Minibinder variants against a HEPN domain-containing protein

The binder covered a largely helical surface of a HEPN domain-containing protein, where aromatic and aliphatic side chains lay among several acidic ones. The binder itself was an 81-residue minibinder with two helices.

Target sequence: MLDEERIKEANNNVKRYFKEKLIIRRDPETDIINTFRINSEDSLKVADYIFRENLSSLWVIVTSYYSMYYIANAVFFSLGYKVGDRISHKVTSDALIVFIRDKLAKNILEDYETAKREAMDLNNLSDELIESFDYERKKRSAFQYDMNTVVKRTKAGTSLERAKQFNFQLAKLLG

Starting binder: GRRERRIRRQIAELIRRKTAIAAKRVVAALAPLIDQYQNAVDDGDDAEASRVGNEMRRRHEAVMFPVLTDFMAEALPILRQ

Folding the sequences together gives this model.
């Protein structure tokens, strides 16, 4: 939920990220920005393919989120802010609030947090994790990270449409 | 056609393989914390349960992003062939 406390937290975190070099001030480079844009578009194509072919609801959700991550970083760099060399979803989340909040509808920002949460939710892996785990039954039930929920095609479709809308809105900021 | 069937087969196989890798890595990263988390929950120690749960989430994320990156690097050439 985007509220006053979350915004204050994001501002404080971004100040720290600059000090720690997790975000740096750097003149925009068109080739790098275009690479982020292309990676975002390609991630949507992968997500759409997996969805249409009904190959994996989990990977639709995951690749949809990745497209949002890429286009967000394209926009950050177009403004002169480079997120560090490693992928960092926490830094990206805070940077969206600090650098772009005034340029986007509140629901678009909240969609990023929802997509991130769902992409990293162990429940979306539950069937595959259960089959791949060589655990005693007792330890599996104690692993209450909500792992038993099966990702549904409807949830995957919603994730894909969310990512398409997010990419459409952020691409407008790139001109 | 033959191209479309090959692409579908290759993407399905990639999905199966990367899901198995992600599952193994997530289990390995979280296994040392499972008993600790469950004990904190059983003891009603909300602060410890929260602390361990946050570390489990951090480890899960650290495992998953490299797998996602590798997945995309392999998927795109398949779709472009």
């Amino acid at each position: 939920m985007l509220d006053e406390e979350r915004i204050k937290e994001a501002n404080n975190n971004v100040k720290r990220y600059f000090k720690e070099k997790l975000i740096i001030r750097r003149d925009p480079e068109t080739d790098i920005i275009n690479t982020f844009r292309i990676n975002s578009e390609d991630s949507l194509k992968v997500a759409d393919y997996i969805f249409r072919e009904n190959l994996s609801s989990l990977w639709v959700i995951v690749t949809s989120y990745y497209s949002m991550y890429y286009i967000a970083n394209a926009v950050f760099f177009s403004l002169g802010y480079k997120v560090g060399d490693r992928i960092s979803h926490k830094v990206t989340s805070d940077a969206l609030i600090v650098f772009i909040r005034d340029k986007l509808a509140k629901n678009i920002l909240e969609d990023y947090e929802t997509a991130k949460r769902e992409a990293m939710d162990l429940n979306n892996l539950s069937d595959e994790l259960i089959e791949s785990f060589d655990y005693e039954r007792k330890k599996r039930s104690a692993f209450q990270y909500d792992m038993n929920t099966v990702v549904k095609r409807t949830k995957a479709g919603t994730s894909l449409e969310r990512a398409k809308q997010f990419n459409f809105q952020l691409a407008k900021l790139l001109g | 056609g033959r191209r479309e069937r090959r692409i579908r087969r290759q993407i399905a196989e990639l999905i199966r393989r990367k899901t198995a890798i992600a599952a193994k890595r997530v289990v390995a990263a979280l296994a040392p914390l499972i008993d600790q988390y469950q004990n904190a929950v059983d003891d009603g120690d909300d602060a410890e349960a929260s602390r361990v749960g946050n570390e489990m989430r951090r480890r899960h994320e650290a495992v998953m992003f490299p797998v996602l990156t590798d997945f995309m690097a392999e998927a795109l050439p398949i779709l472009r062939q």

At the start, binder helix 1 ran from target Tyr49 past Trp59 towards Leu122 and Phe133. Helix 2 ran back from target Met120 across Tyr66 to Val46 and Asp42. Each round placed mutations on the template, meaning the best design so far. All structures and binding outcomes were computed predictions, and none was tested by experiment.

1. The helix 1 mutations p.Ile11Leu and p.Leu30Val were together predicted to be neutral. Binder Leu11 still lay against target Tyr49 but lost Leu55, and the shorter Val30 no longer held target Leu122. These small hydrophobic contacts appeared dispensable, and the starting design remained the template.

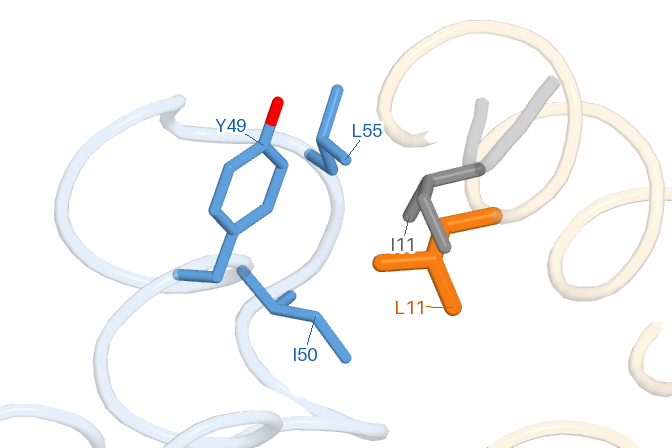
p.Ile11Leu near target Tyr49, Ile50 and Leu55, with the old side chain gray, the new one orange and target residues blue. In every panel, a dashed line is a polar contact in that particular model; the text follows the consensus of the predictions, so the two can differ.

2. With p.Val27Glu in helix 1 and p.Glu61Phe in helix 2, the design was predicted to bind better. Binder Glu61 had touched only target Met120, whereas Phe61 also reached Tyr65, His89 and Ala119. Glu27 kept target Phe133 but lost Tyr135. A ring filling a partly aromatic pocket was the likelier cause, although neither mutation was tested alone. Both were carried forward.

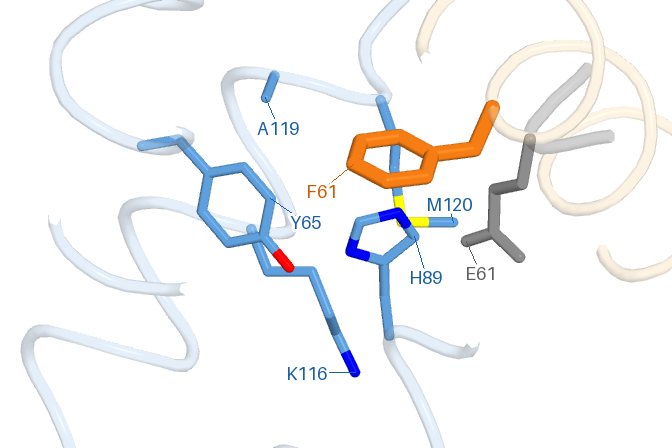
p.Glu61Phe among target Tyr65, His89, Ala119 and Met120.

3. The reversion p.Glu27Val, paired with p.Phe65Arg in helix 2, was predicted to be deleterious. Binder position 27 touched target Phe133 either way. Phe65 had rested on target Tyr66, Tyr69 and His89, while Arg65 instead hydrogen-bonded to the backbone of target Asp85 and Arg86. Those bonds may not have repaid the lost packing. The template was kept.

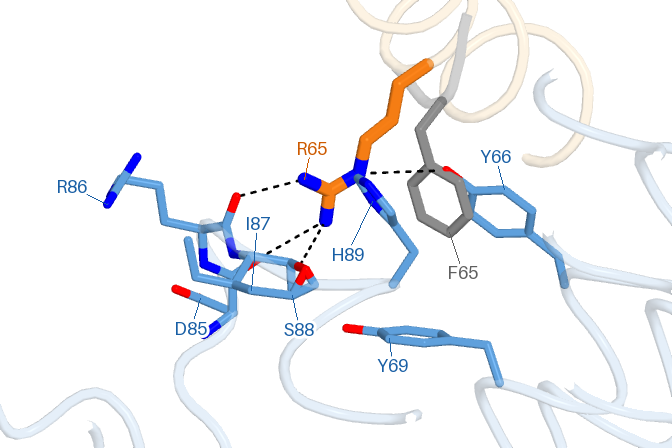
p.Phe65Arg with target Tyr66, Tyr69, Asp85, Arg86 and His89.

4. After p.Gln38Trp and p.Phe61Tyr, predicted binding was weaker. The binder shifted, with Trp38 on helix 1 meeting target Arg137. Tyr61 touched target Met120 and Asn123 but had left Tyr65, His89 and Ala119, suggesting that the pocket accommodated the added hydroxyl poorly. Neither mutation was retained.

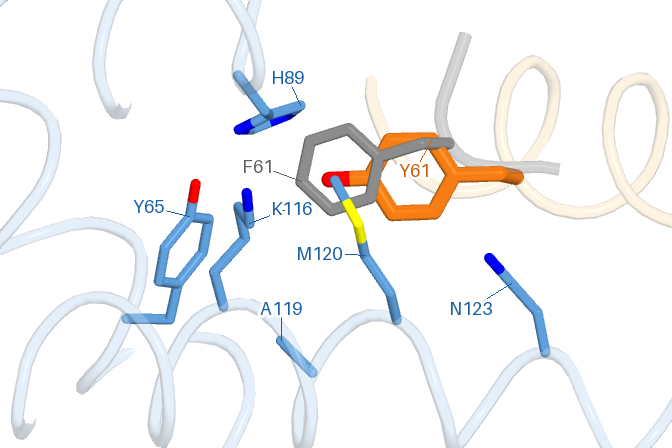
p.Phe61Tyr with target Tyr65, His89, Met120 and Asn123.

5. The variant carrying p.Val41Ala and p.Phe71Val was expected to be a weaker binder. Position 41 on helix 1 made no lasting target contact in either form. On helix 2, Phe71 had spanned target Ile50, Trp59 and Thr63, but Val71 reached only Trp59, probably leaving this hydrophobic patch underfilled. The template stood.

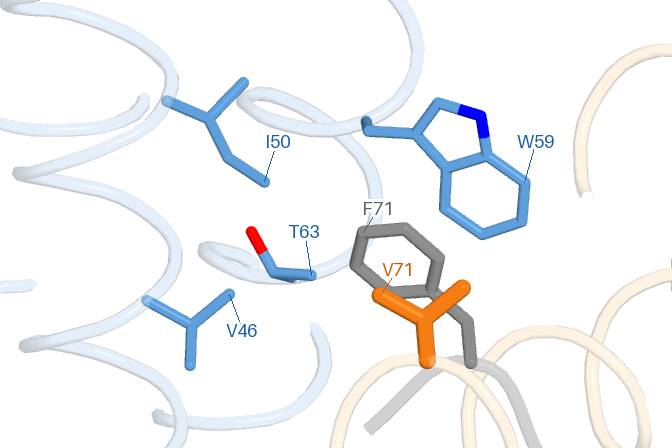
p.Phe71Val beside target Ile50, Trp59 and Thr63.

6. Combining p.Arg58Lys with p.Phe61Tyr in helix 2 was predicted to be damaging. Lys58 lost only a glancing contact with target Met120. As in round 4, the binder moved and Tyr61 gave up target Tyr65, His89 and Ala119, this time keeping just Met120. The repeat with a different partner mutation pointed to the tyrosine, and the pair was dropped.

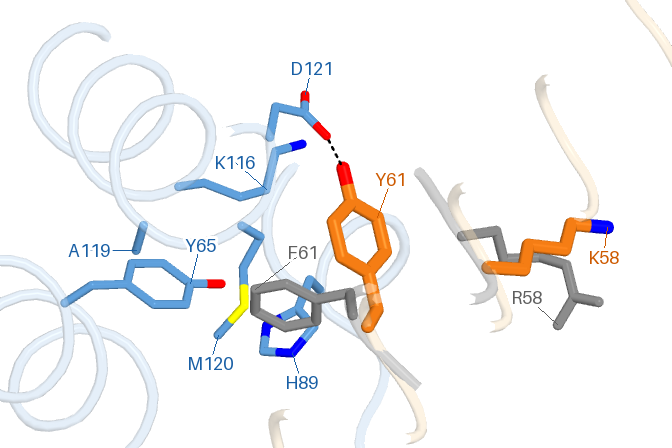
p.Phe61Tyr and p.Arg58Lys near target Tyr65, His89 and Met120.

7. With p.Thr19Val in helix 1 and p.Thr69Met in helix 2, the design was predicted to bind far worse. Binder Thr19 had hydrogen-bonded to target Trp59, and Thr69 to target Tyr66. Their nonpolar replacements lost both bonds and merely grazed the target as the binder shifted. The two hydroxyls may have helped to position the helices, though their separate roles were unresolved. Both threonines stayed in the template.

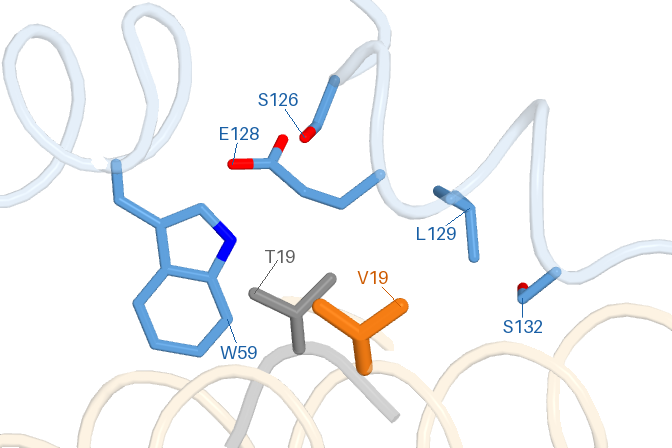
p.Thr19Val with target Trp59, Glu128, Leu129 and Ser132.

8. The pair p.Ile15Tyr and p.Thr69Ile was predicted to be strongly deleterious. On helix 1, the bulkier Tyr15 hydrogen-bonded to the backbone of target Leu55 but lost Ile50. Ile69 touched target Tyr66 without the former hydrogen bond. The binder moved, and its Arg8 and Ile11 came away from target Leu55. Crowding at 15, the missing hydroxyl at 69 or both could have been responsible, and neither mutation was kept.

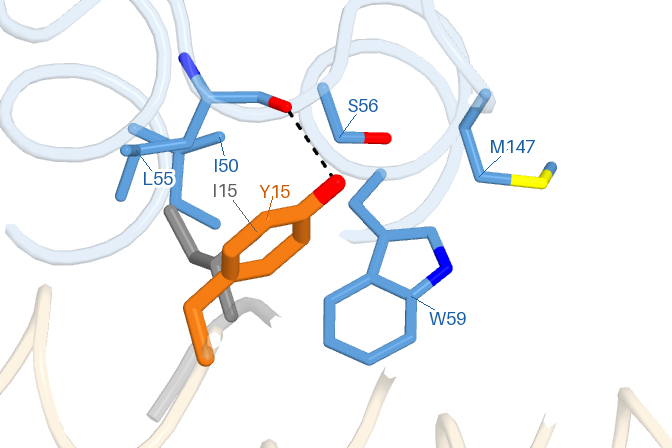
p.Ile15Tyr among target Ile50, Leu55, Ser56 and Trp59.

9. Introducing p.Gln38Leu and p.Met64Trp left predicted binding about the same. Binder Leu38 met target Phe133, Asp134 and Arg137, where glutamine had only brushed Ser141. On helix 2, Trp64 kept target Trp59 and exchanged Val62 for Leu58 and Met147 as the binder shifted. The contacts did not explain why the added packing brought no gain. The template was unchanged.

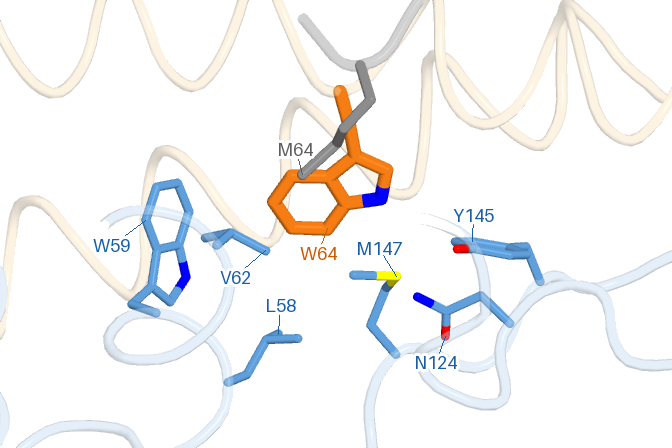
p.Met64Trp with target Leu58, Trp59, Val62 and Met147.

10. The helix 2 variant with p.Phe65Tyr and p.Met72Arg was expected to be a much weaker binder. It could not be placed reliably on the target, so its contacts were unknown. In the template, Phe65 lay against target Tyr66, Tyr69 and His89, and Met72 against target Ser43, Val46 and Tyr66. Burying a charge at 72 was one possible cost. The variant was set aside.

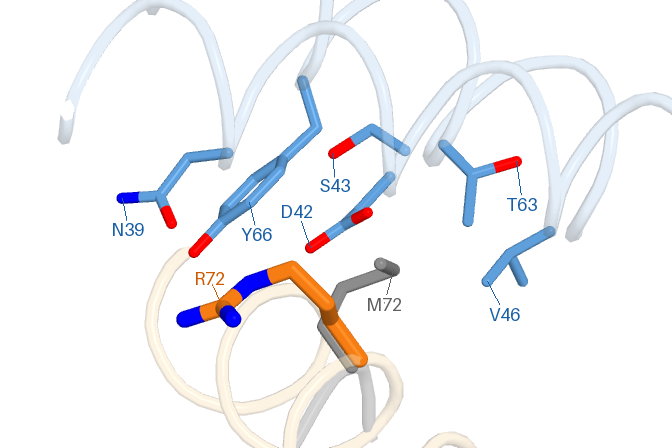
p.Met72Arg, laid onto the earlier design's pose, near target Ser43, Val46 and Tyr66.

11. Together, p.Arg58Met and p.His60Trp in helix 2 were predicted to be neutral. Met58, like the arginine, hardly reached target Met120. Trp60 gave up histidine's hydrogen bond to the backbone of target Met120 and lay across Met120, Leu122 and Leu125. Broader packing may have offset the lost bond, and the template stayed as it was.

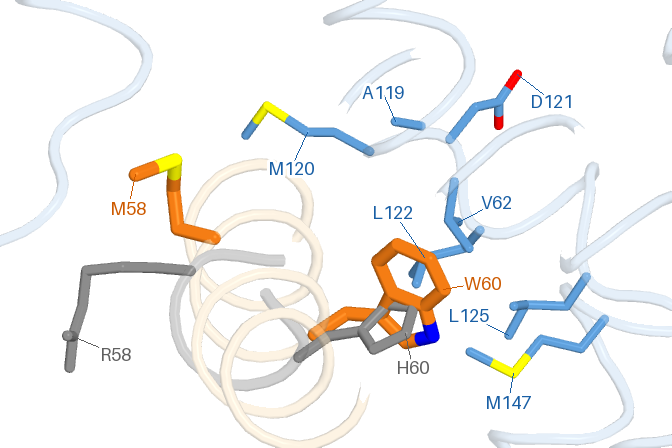
p.His60Trp and p.Arg58Met beside target Met120, Leu122 and Leu125.

12. Pairing p.His60Trp with p.Phe65Asp was predicted to be advantageous. Binder Asp65 replaced aromatic packing with hydrogen bonds to target Tyr66 and His89, both of which can donate to a carboxylate. Trp60 settled on target Ala119 and Met120, and binder Phe61 gained target Lys116. Round 11 suggested that the aspartate mattered more, but a joint effect remained possible. This variant became the template.

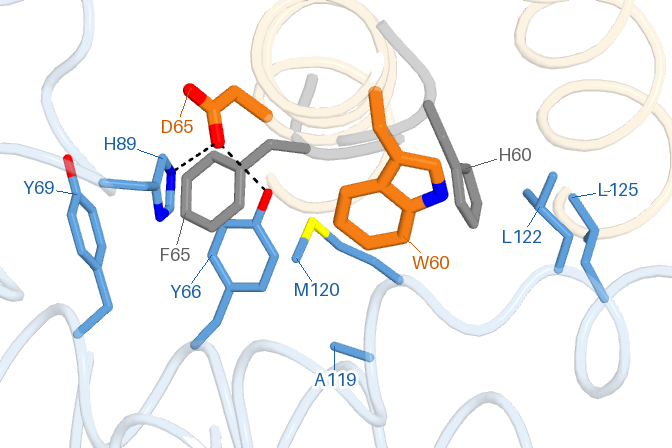
p.Phe65Asp and p.His60Trp with target Tyr66, His89, Ala119 and Met120.

13. With p.Ile15Thr and p.Asp65Trp, the design was predicted to bind worse. The smaller Thr15 kept target Trp59 but lost Ile50, Leu55 and Ser56. Binder Trp65 spread over target Tyr65, Tyr66, Tyr69, Tyr70, Ile87 and His89, without the aspartate's hydrogen bonds. That broad contact apparently could not cover the losses at the two sites, and the template was retained.

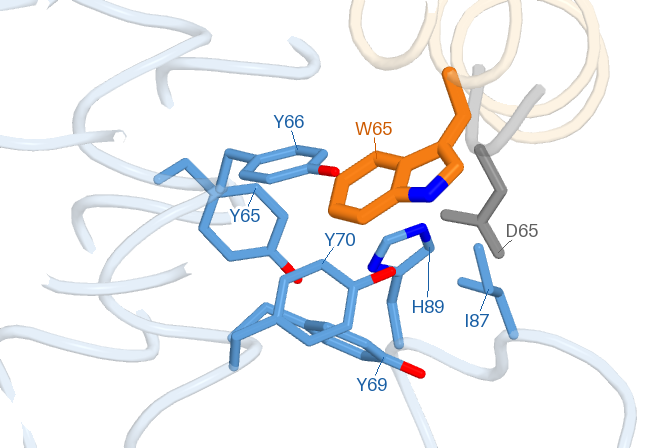
p.Asp65Trp among target Tyr65, Tyr66, Tyr69, Tyr70 and His89.

14. After p.Ile7Phe and p.Phe61Ile, predicted binding was far weaker. Phe7, early in helix 1, touched target Tyr49 as isoleucine had. Ile61 only skimmed target Met120, where the ring had also engaged Tyr65, His89 and Lys116, and the binder shifted. A shorter, branched side chain probably could not stand in for the flat ring. Neither mutation went forward.

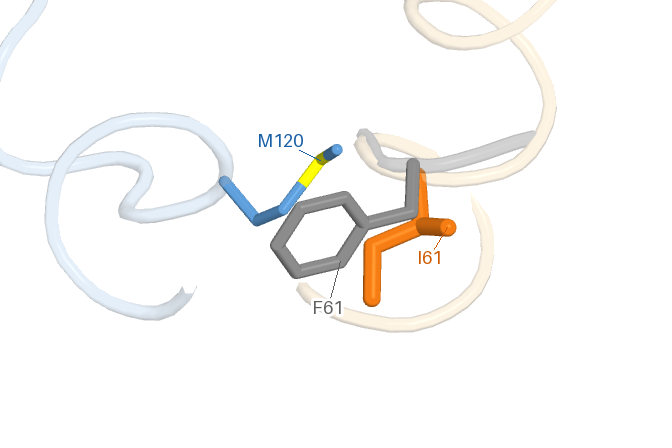
p.Phe61Ile near target Met120, with the old binder laid onto the new pose.

15. Late in helix 2, p.Met72Tyr and p.Leu76Lys were jointly predicted to be damaging. Tyr72 gained a hydrogen bond to target Ser43, and Lys76 a salt bridge to target Asp42. However, binder positions 75 and 76 both lost target Val46, and Phe71 lost target Thr63. The new polar contacts seemed worth less than the packing they displaced, and the pair was discarded.

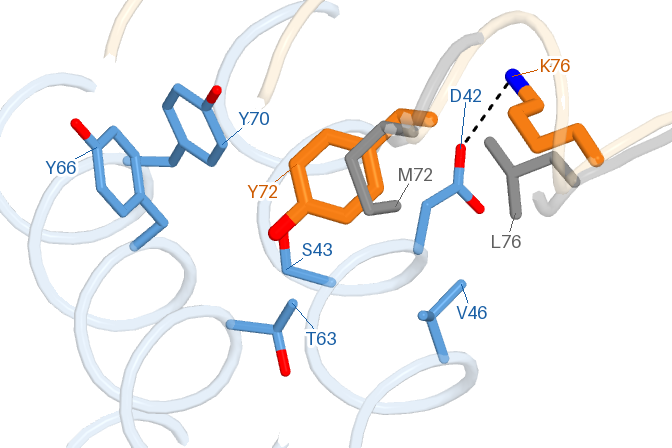
p.Met72Tyr and p.Leu76Lys with target Asp42, Ser43, Val46 and Thr63.

16. The mutations p.Lys18Met and p.Trp60Gln were predicted to be tolerated, with no clear change. On helix 1, Met18 lay against target Trp59 as lysine had. Gln60 lost target Ala119 but touched Met120 and hydrogen-bonded to its backbone, plausibly an even exchange. The template was not replaced.

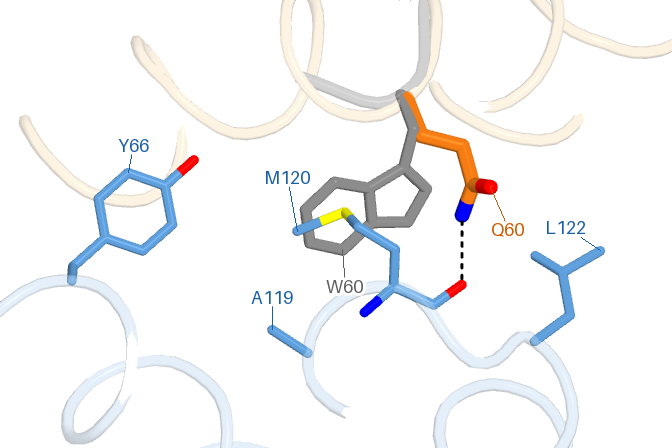
p.Trp60Gln beside target Ala119, Met120 and Leu122.

The best design came from round 12 and carried p.Val27Glu, p.His60Trp, p.Glu61Phe and p.Phe65Asp. It was predicted to bind far better than the start, with a confidently modelled interface.

Final binder: GRRERRIRRQIAELIRRKTAIAAKRVEAALAPLIDQYQNAVDDGDDAEASRVGNEMRRRWFAVMDPVLTDFMAEALPILRQ

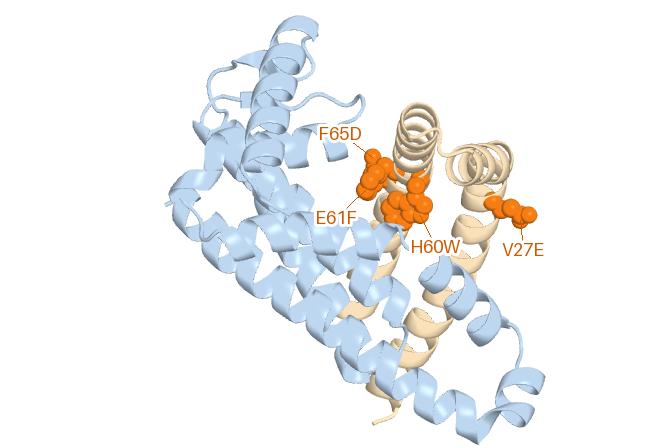
The whole final complex, with the target pale blue, the binder pale orange and side chains that differ from the start as orange spheres.

Although mutations always came in pairs, the predictions overall favored phenylalanine at binder position 61, against target Tyr65, His89 and Met120. They also favored a hydrophobic set of binder Ile15, Phe71, Met72 and Leu76 over target Val46, Ile50 and Trp59. Small polar side chains were preferred where target rings offered hydrogen bonds: Thr19 for target Trp59, Asp65 for target Tyr66 and His89, and Thr69, which bonded to Tyr66 in the earlier templates. Binder positions 11, 18, 30, 38, 58, 60 and 64 allowed some variation. The predictions argued against tyrosine or isoleucine at 61, a small residue at 71, tyrosine or threonine at 15, arginine or larger rings at 65, loss of the threonine hydroxyls, and polar or charged replacements at 72 and 76.